Substitutions in an antibody Fv directed at a nucleoside diphosphate kinase regulator

Target, the nucleoside diphosphate kinase regulator of Marinoscillum: MNRRLITIIDYERLLALKELALLTTETSENVRKLYTELMHAHMLKPGYISENAITMNSRILLRELHTGRQIDLTITYPRDSNAMERRVSVFSEIGTALLGKLVGDRVSWKIKDREAHFEILEVLYQPEAVGHFNL

Starting Fv, with VH and VL each numbered sequentially: VH: QVQLQQSGPGLVKPSQTLSLTCTVAGGGESQSYHSISWIRQPAGKGLEWIGRISNEGFAFYNPSLKSRVTISVDTSKNQFSLRLSSVTAEDTAVYYCARKLRPGSKKPSYKDVWGKGTTVTVSS VL: AIRMTQSPSSLSASVGDRVTITCQASQDIESPLNWYQQKPGKAPKLLIYVADRLNTGVPSRFSGSGFGTDFTFTISSLQPEDIATYYCQQNYVIGKTFGQGTKLEIK

The predicted pose of the binder on its target:
């Protein structure tokens, strides 16, 4: 229904990682869904993607709908993930839910044994918008 | 509670740089996140999004203006600035700054706060 | 760049009438479409985002719908304070293009 937005560069890099990403059993269903959705995504040049879109290495602000709690995090490639710095792998439950979504979208993922619902409030940093294309 | 105070010259000569500021005032609380957008409106015409910047300094620009626009922030003053270079008569407009997000609220809410606008005329 | 075309450019209606304004995108933008209200001499105000979500504090007589290229904004029962110009805005790709506006007057 609502298609993800993705840059041509991010699409190509993610496609190159597909086989490795699917070897992880804990995330394989979410990863398969991500790749299925990416095949139907709107692909754009980096300079034409909305500043409100979540791209690779974007930092974003979220609000949990039930509690009002705000959190920020960065979507990264797996080798750059770091829980202490709130840098989450694109192949995690969180990353697969958020990549290519827009400010205003509502997303959900499981936290422990419950499903938490979030609204995307703001993209705090987007590499494309500031010309950081070599990430 | 939060107010946006706009300032800057109303008259600019062609080929010069238009320079405007927007100061975030009120609210009273520490503002964990500030993101200011700039929008303009020529007289009797529609709206054009110029760009936005967070108080951390990450700026986003409309591609149609990106080569001429710089948006910046001075966090010590909660002051956001717009610079538009090489202006022509087509840049004559009311310039607005606006805040799209509410800082640190416990209740889910989504409010716009807009400045009153600065009328800028580009004329010899 | 995505062009946004509103219809009609202006209209007059009576208090209590149902008012409908349309917005057409030059290409498929799915659902990220905003509606703004601008009263004379004032800054715009966001009413609706993502085609059909009411912003906080917006009266329930305002609504939006649509997907793809065709979007509709509706006031179910026009009130005197609804005199304004209404703008749609695509929020799908960078540039965030606004429609040309629809001026609404009370008869």
């Amino acid at each position: 229904m609502n298609r993800r937005l993705i840059t041509i560069i991010d699409y190509e890099r993610l496609l190159a990682l597909k086989e490795l990403a699917l070897l992880t059993t804990e995330t394989s269903e979410n990863v398969r869904k991500l790749y299925t959705e990416l095949m139907h995504a709107h692909m754009l040049k980096p300079g034409y993607i909305s500043e409100n879109a979540i791209t690779m290495n974007s930092r974003i602000l979220l609000r949990e709908l039930h509690t009002g709690r705000q959190i920020d995090l960065t979507i990264t490639y797996p080798r750059d993930s770091n829980a202490m710095e709130r840098r989450v792998s694109v192949f995690s439950e969180i990353g697969t839910a958020l990549l290519g979504k827009l400010v205003g979208d509502r997303v959900s993922w499981k936290i422990k044994d419950r499903e938490a619902h979030f609204e995307i409030l703001e993209v705090l940093y987007q590499p494309e918008a500031v010309g950081h294309f070599n990430l | 509670q939060v107010q946006l105070q706009q300032s800057g010259p109303g008259l600019v000569k062609p080929s010069q740089t238009l320079s405007l500021t927007c100061t975030v005032a009120g609210g009273g609380e520490s503002q964990s996140y500030h993101s200011i957008s700039w929008i303009r409106q020529p007289a009797g015409k529609g709206l054009e999004w110029i760009g936005r910047i967070s108080n951390e300094g990450f700026a986003f620009y409309n591609p149609s203006l990106k080569s001429r626009v710089t948006i910046s922030v001075d966090t010590s003053k909660n002051q956001f600035s717009l610079r538009l270079s090489s202006v022509t008569a087509e840049d004559t407009a009311v310039y607005y700054c606006a805040r799209k997000l509410r800082p640190g609220s416990k209740k889910p809410s989504y409010k716009d706060v807009w400045g009153k606008g600065t009328t800028v005329t580009v004329s010899s | 760049a995505i062009r946004m075309t509103q219809s009609p450019s202006s209209l007059s209606a009576s208090v209590g009438d149902r008012v409908t304004i349309t917005c057409q995108a030059s290409q498929d933008i799915e659902s990220p479409l905003n509606w703004y209200q601008q009263k004379p001499g004032k800054a715009p105000k966001l009413l609706i985002y993502v085609a059909d979500r009411l912003n906080t504090g917006v009266p329930s007589r305002f609504s939006g719908s649509g997907f793809g290229t065709d979007f509709t904004f509706t006031i179910s029962s026009l009130q005197p304070e609804d005199i304004a110009t209404y703008y749609c805005q695509q929020n799908y790709v960078i540039g965030k293009t606004f429609g040309q506006g629809t001026k609404l007057e009370i008869k």

All structures and binding changes were computed, and none was checked by measurement.

1. The VH R52M variant was predicted to bind far less well than the starting design. VH Arg52 had formed salt bridges with target Glu51 and Glu122, which neutral methionine cannot make. The variant could not be placed reliably, suggesting that this acidic pair needed a positive partner.

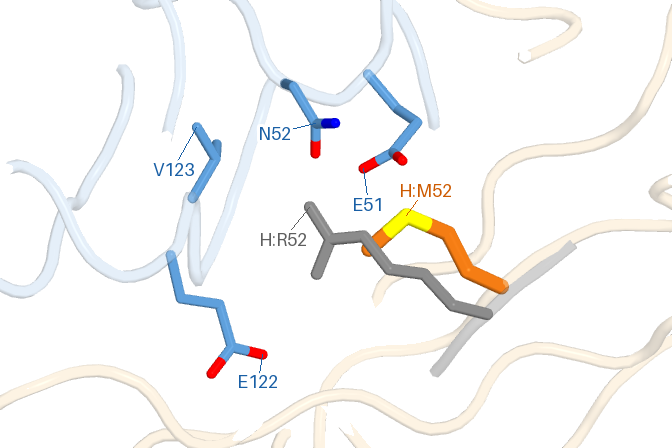
VH R52M overlaid on the earlier pose near target Glu51 and Glu122, with the old side chain gray, the new one orange and target residues blue. Here and below, any dashes link polar atoms that lie close in one sampled model; some don't hold up in repeat predictions, and the text doesn't count them.

2. VL Y92F with VL I94R amounted to a predicted upgrade in binding and gave the new running best. VL Phe92 still lay against target Leu5 and Leu102 and gained a backbone hydrogen bond to Ser50, while VL Glu30 took over the bond to target His42. VL Arg94 exchanged contact with target Tyr48 for packing against Glu51 and Ala129 and a hydrogen bond to Gln126. Neither substitution was tested alone.

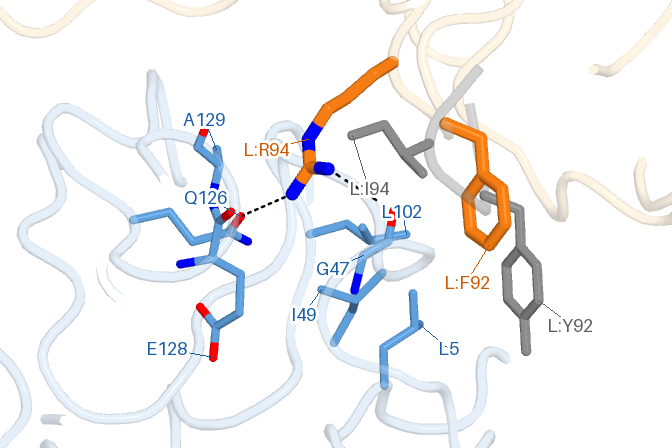
VL Y92F and I94R with target Leu5, Leu102, Gln126 and Ala129.

3. With VH E56T, VH R102K and VL E30Y, the modelled grip tightened, and all three were carried forward. VH Thr56 traded a salt bridge with target Arg59 for a hydrogen bond to the Leu124 backbone. VH Lys102 lost arginine's contacts with target Leu121 and Glu122, and VL Tyr30 preserved the bond to target His42. These contacts did not readily explain the gain.

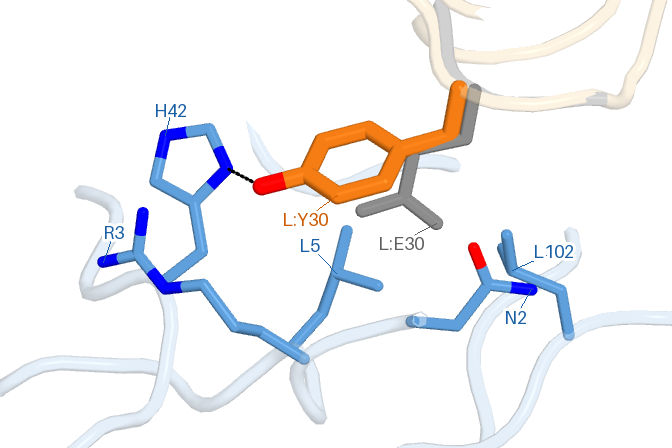
VL E30Y with target Asn2, Leu5, His42 and Leu102.

4. In the design with VH S54I, VL V50S and VL N91Q, the predicted hold was about unchanged, and the running best stood. VH Ile54 still touched target Leu124 but lacked serine's hydrogen bond to its backbone. VL Gln91 kept only its backbone bond to target Asn52, and VL position 50 remained peripheral. New contacts elsewhere may have offset the losses.

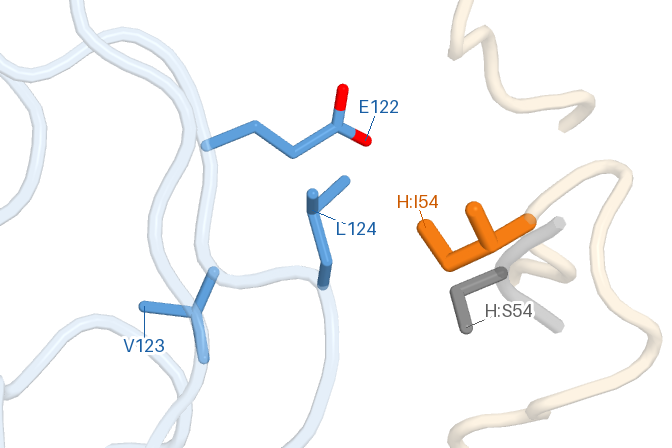
VH S54I with target Glu122, Val123 and Leu124.

5. Modelling of VH F58Y indicated essentially unaltered binding, and it was not retained. Both rings rested against target Tyr125 and Val130, so the hydroxyl apparently added little.

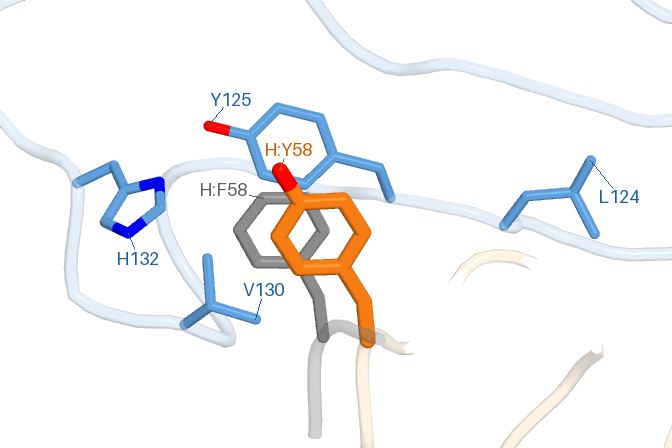
VH F58Y with target Tyr125 and Val130.

6. As a result of VH P103Y and VH K106Y, predicted affinity fell, and both were dropped. VH Tyr106 met target His66, whereas lysine had contacted Gly68 and bonded to Arg63 through its backbone. VH position 103 stayed marginal, and VL Arg53 lost its salt bridge to target Glu119. The bulky rings may have shifted the binder.

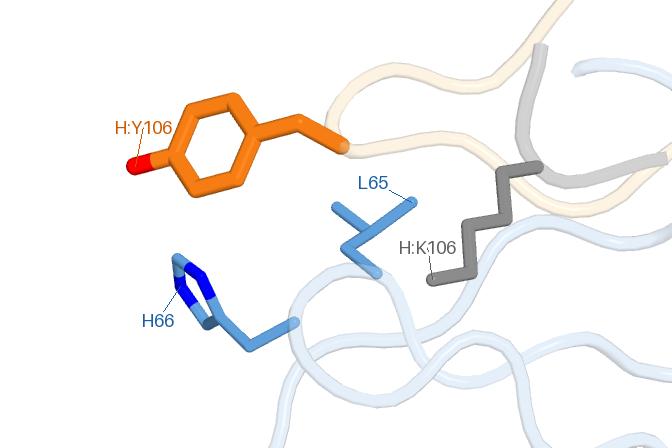
VH K106Y near target Leu65 and His66, with the earlier binder overlaid on the new pose.

7. The design with VH S54I, VH A59L and VL R53D greatly underperformed the running best in predicted binding and was discarded. No dependable pose emerged. VH Ser54 had bonded to the target Leu124 backbone, and VH Ala59 had only grazed the target. VL Arg53 had engaged target Glu119 and the Gly104 backbone, so aspartate may have been repelled by Glu119, although its effect was not isolated.

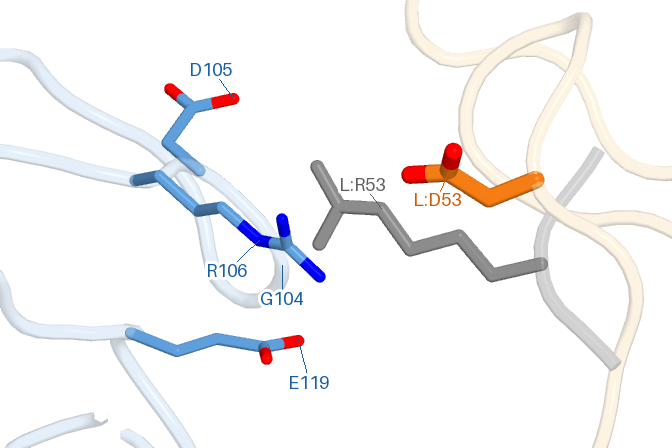
VL R53D with target Gly104, Arg106 and Glu119.

8. VH S54R represented a large predicted downgrade and was not kept. Serine had fitted against target Leu124 and bonded to its backbone, while the variant had no trustworthy placement. Because isoleucine was tolerated in design 4, arginine's length or charge seemed a likelier cause than loss of the hydroxyl.

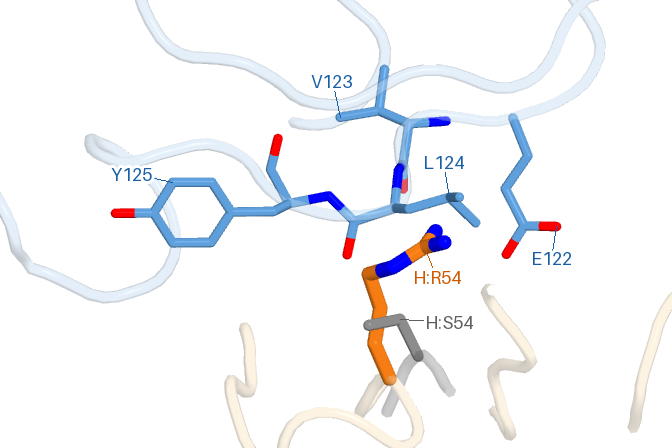
VH S54R overlaid on the earlier pose near target Glu122, Leu124 and Tyr125.

9. The computed grip of the VH F60V variant loosened sharply, and phenylalanine stayed. Its ring had spanned target Glu51, Leu124, Tyr125, Gln126 and Ala129. The variant's pose was uncertain, but valine was probably too small to cover this surface.

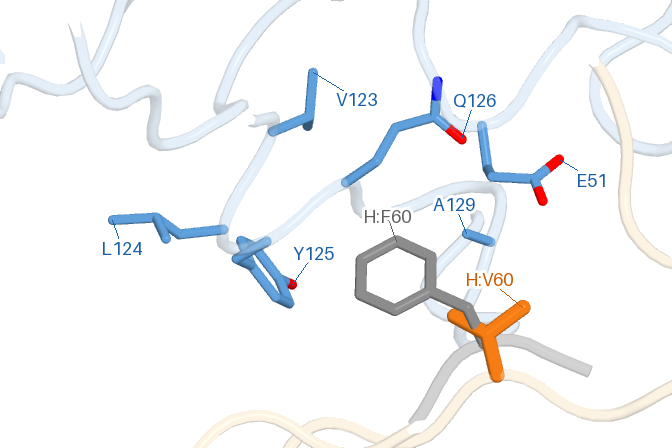
VH F60V with target Glu51, Leu124, Tyr125 and Ala129.

10. In the VH Y110L variant, the predicted hold was weaker, so tyrosine remained. It had hydrogen-bonded to the backbone of target Leu121, whereas leucine merely brushed Arg63. The shorter, nonpolar side chain presumably could not replace that bond.

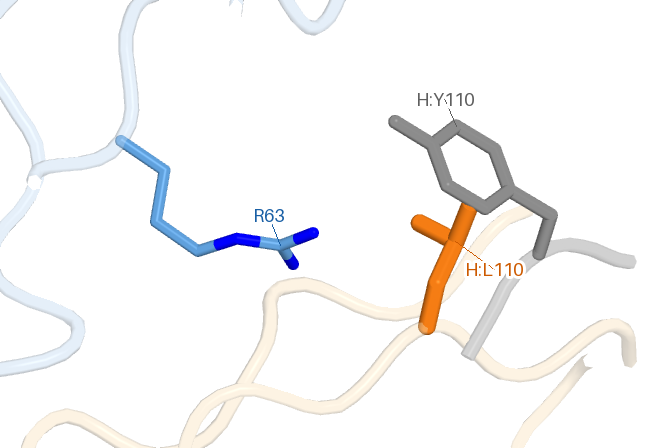
VH Y110L near target Arg63, with the earlier binder overlaid on the new pose.

11. The model returned severely impaired binding for VL R94W, which was set aside. Tryptophan still packed against target Glu51 and Ala129 but lost arginine's hydrogen bonds to the backbone of Pro46, Glu128 and Ala129. VH Tyr110 also lost its bond to target Leu121. Bulk apparently could not stand in for arginine's hydrogen-bond donors.

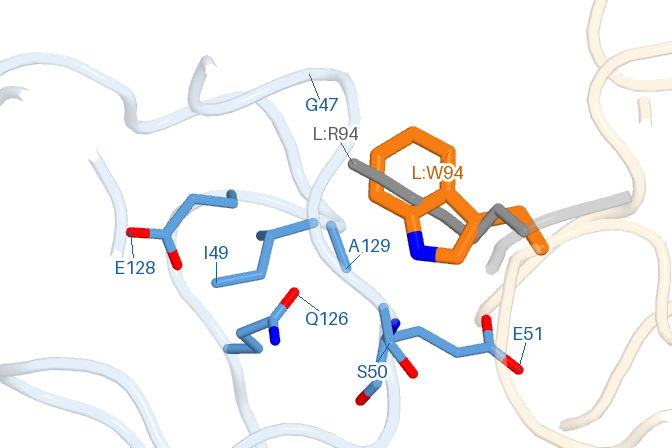
VL R94W with target Glu51, Glu128 and Ala129.

12. Through VL P32L, predicted affinity was gained, and this design became the running best. Both residues contacted target Leu102, and VH Tyr33 now packed against target Leu61. Leucine may have fitted the hydrophobic surface better, or removing proline may have relaxed the loop.

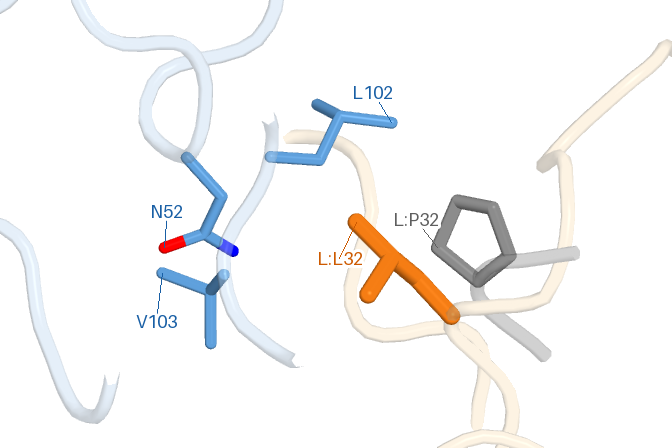
VL P32L with target Asn52, Leu102 and Val103.

13. Predicted binding of the VL F92W variant paralleled that of the running best, which was retained. Tryptophan preserved the contacts with target Leu5, Ser50 and Leu102 and added a bond between its backbone and that of Glu51. The site seemed to accept a larger ring without rewarding it.

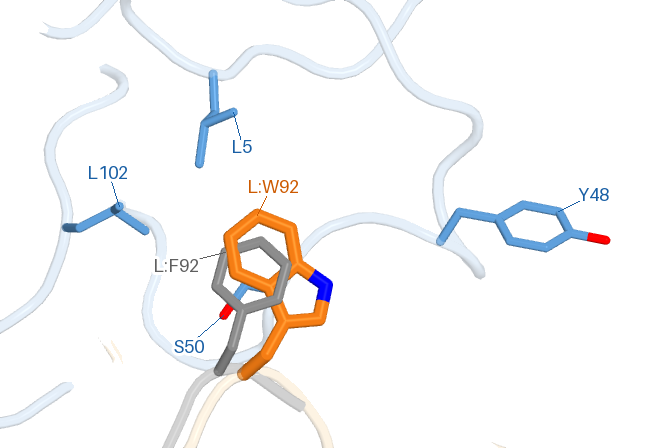
VL F92W with target Leu5, Ser50 and Leu102.

14. VH S105Q was a roughly neutral substitution for predicted binding and was not adopted. Serine had scarcely reached target Thr67 and Gly68, while glutamine made a main-chain hydrogen bond with Gly68 and lay against Arg69. Contacts on this target loop may have been too exposed to contribute much.

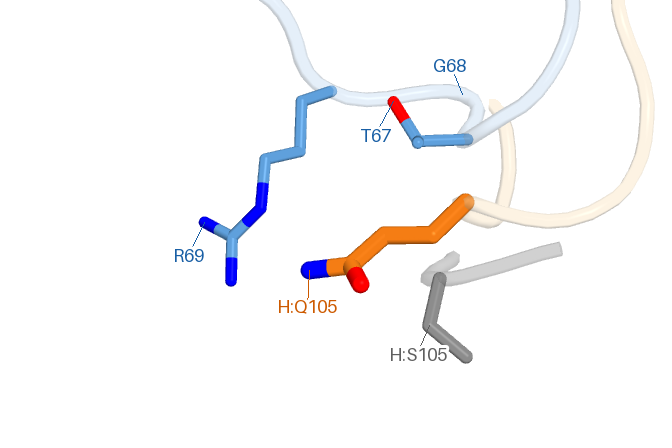
VH S105Q with target Thr67, Gly68 and Arg69.

15. With VL Y30I, VL Y49Q and VL R53D, the modelled grip loosened, and none was kept. VL Ile30 lost tyrosine's hydrogen bond to target His42 and most of its packing against Leu5 and Leu102. VL Asp53 gave up the links to target Gly104 and Glu119, and VL Gln49 lost an already faint contact. The decline could not be assigned to one substitution.

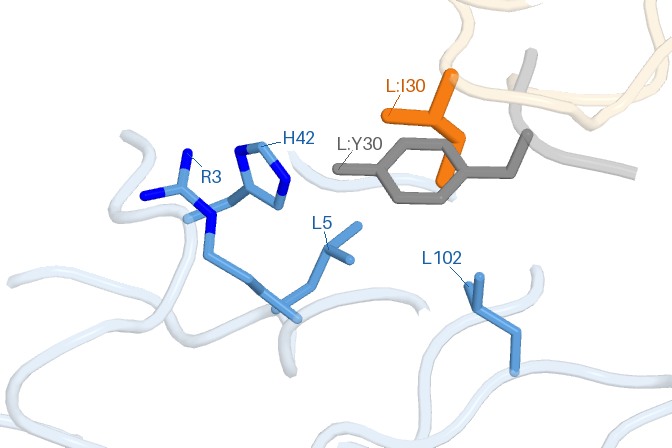
VL Y30I with target Leu5, His42 and Leu102.

16. In the VH N55Y variant, the predicted hold was stronger, making it the running best. Asparagine had made no lasting contact, whereas tyrosine packed against target Leu124 and hydrogen-bonded to Asp72. Its greater reach probably let it serve both a nonpolar and an acidic neighbour.

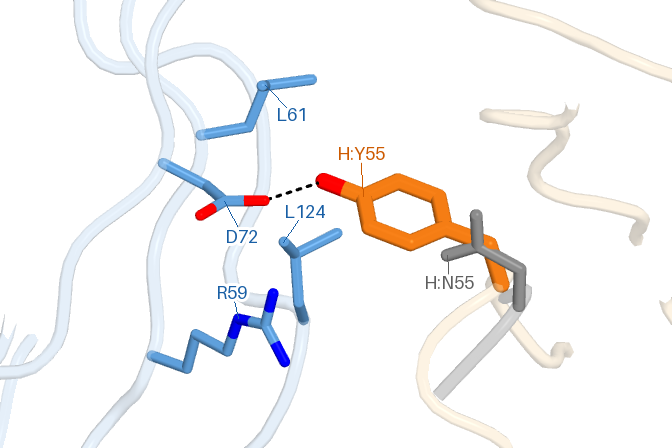
VH N55Y with target Asp72 and Leu124.

17. The calculation for VH S54A showed little change in binding, and serine was kept. By now serine only skimmed target Glu122 and Leu124, while alanine rested against Leu124. The hydroxyl again appeared dispensable.

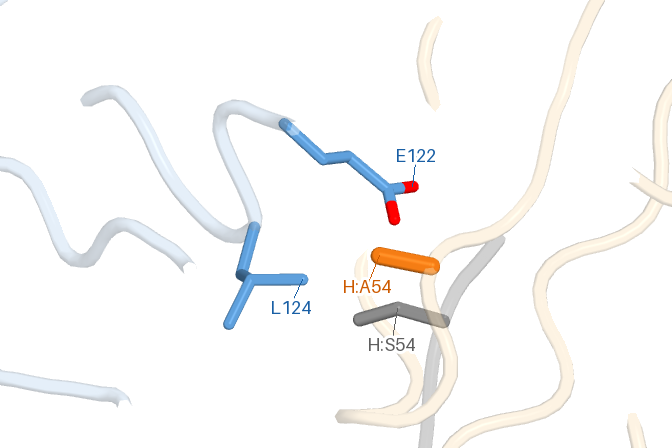
VH S54A with target Glu122 and Leu124.

Design 16 was the best overall and was predicted to bind far better than the starting Fv, with a confidently modelled interface. It carried VH N55Y, E56T and R102K, together with VL E30Y, P32L, Y92F and I94R.

Final sequence: VH: QVQLQQSGPGLVKPSQTLSLTCTVAGGGESQSYHSISWIRQPAGKGLEWIGRISYTGFAFYNPSLKSRVTISVDTSKNQFSLRLSSVTAEDTAVYYCARKLKPGSKKPSYKDVWGKGTTVTVSS VL: AIRMTQSPSSLSASVGDRVTITCQASQDIYSLLNWYQQKPGKAPKLLIYVADRLNTGVPSRFSGSGFGTDFTFTISSLQPEDIATYYCQQNFVRGKTFGQGTKLEIK

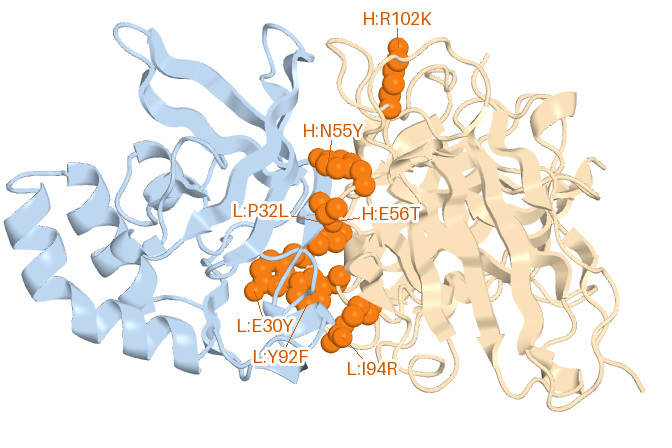
The final complex, with the target pale blue, the binder pale orange and side chains that differ from the start as orange spheres.

The predictions favored arginine at VH position 52, facing target Glu51 and Glu122, and at VL position 94, bonding to the target backbone around Ala129. Along the target strand from Leu121 to Tyr125 they favored aromatic residues: VH Phe60 for broad packing, VH Tyr110 for a bond to the backbone, and VH Tyr55, which also reached target Asp72. The target's hydrophobic Leu5 and Leu102 patch suited VL Leu32 and an aromatic ring at VL position 92. VL Tyr30 and Arg53 also appeared useful, though only on evidence from combined substitutions. VH positions 58 and 105 tolerated the changes tried, as did VH position 54 except for arginine. The predictions argued against removing the key arginines, replacing interface rings with smaller aliphatic side chains and, less certainly, placing an acid near target Glu119.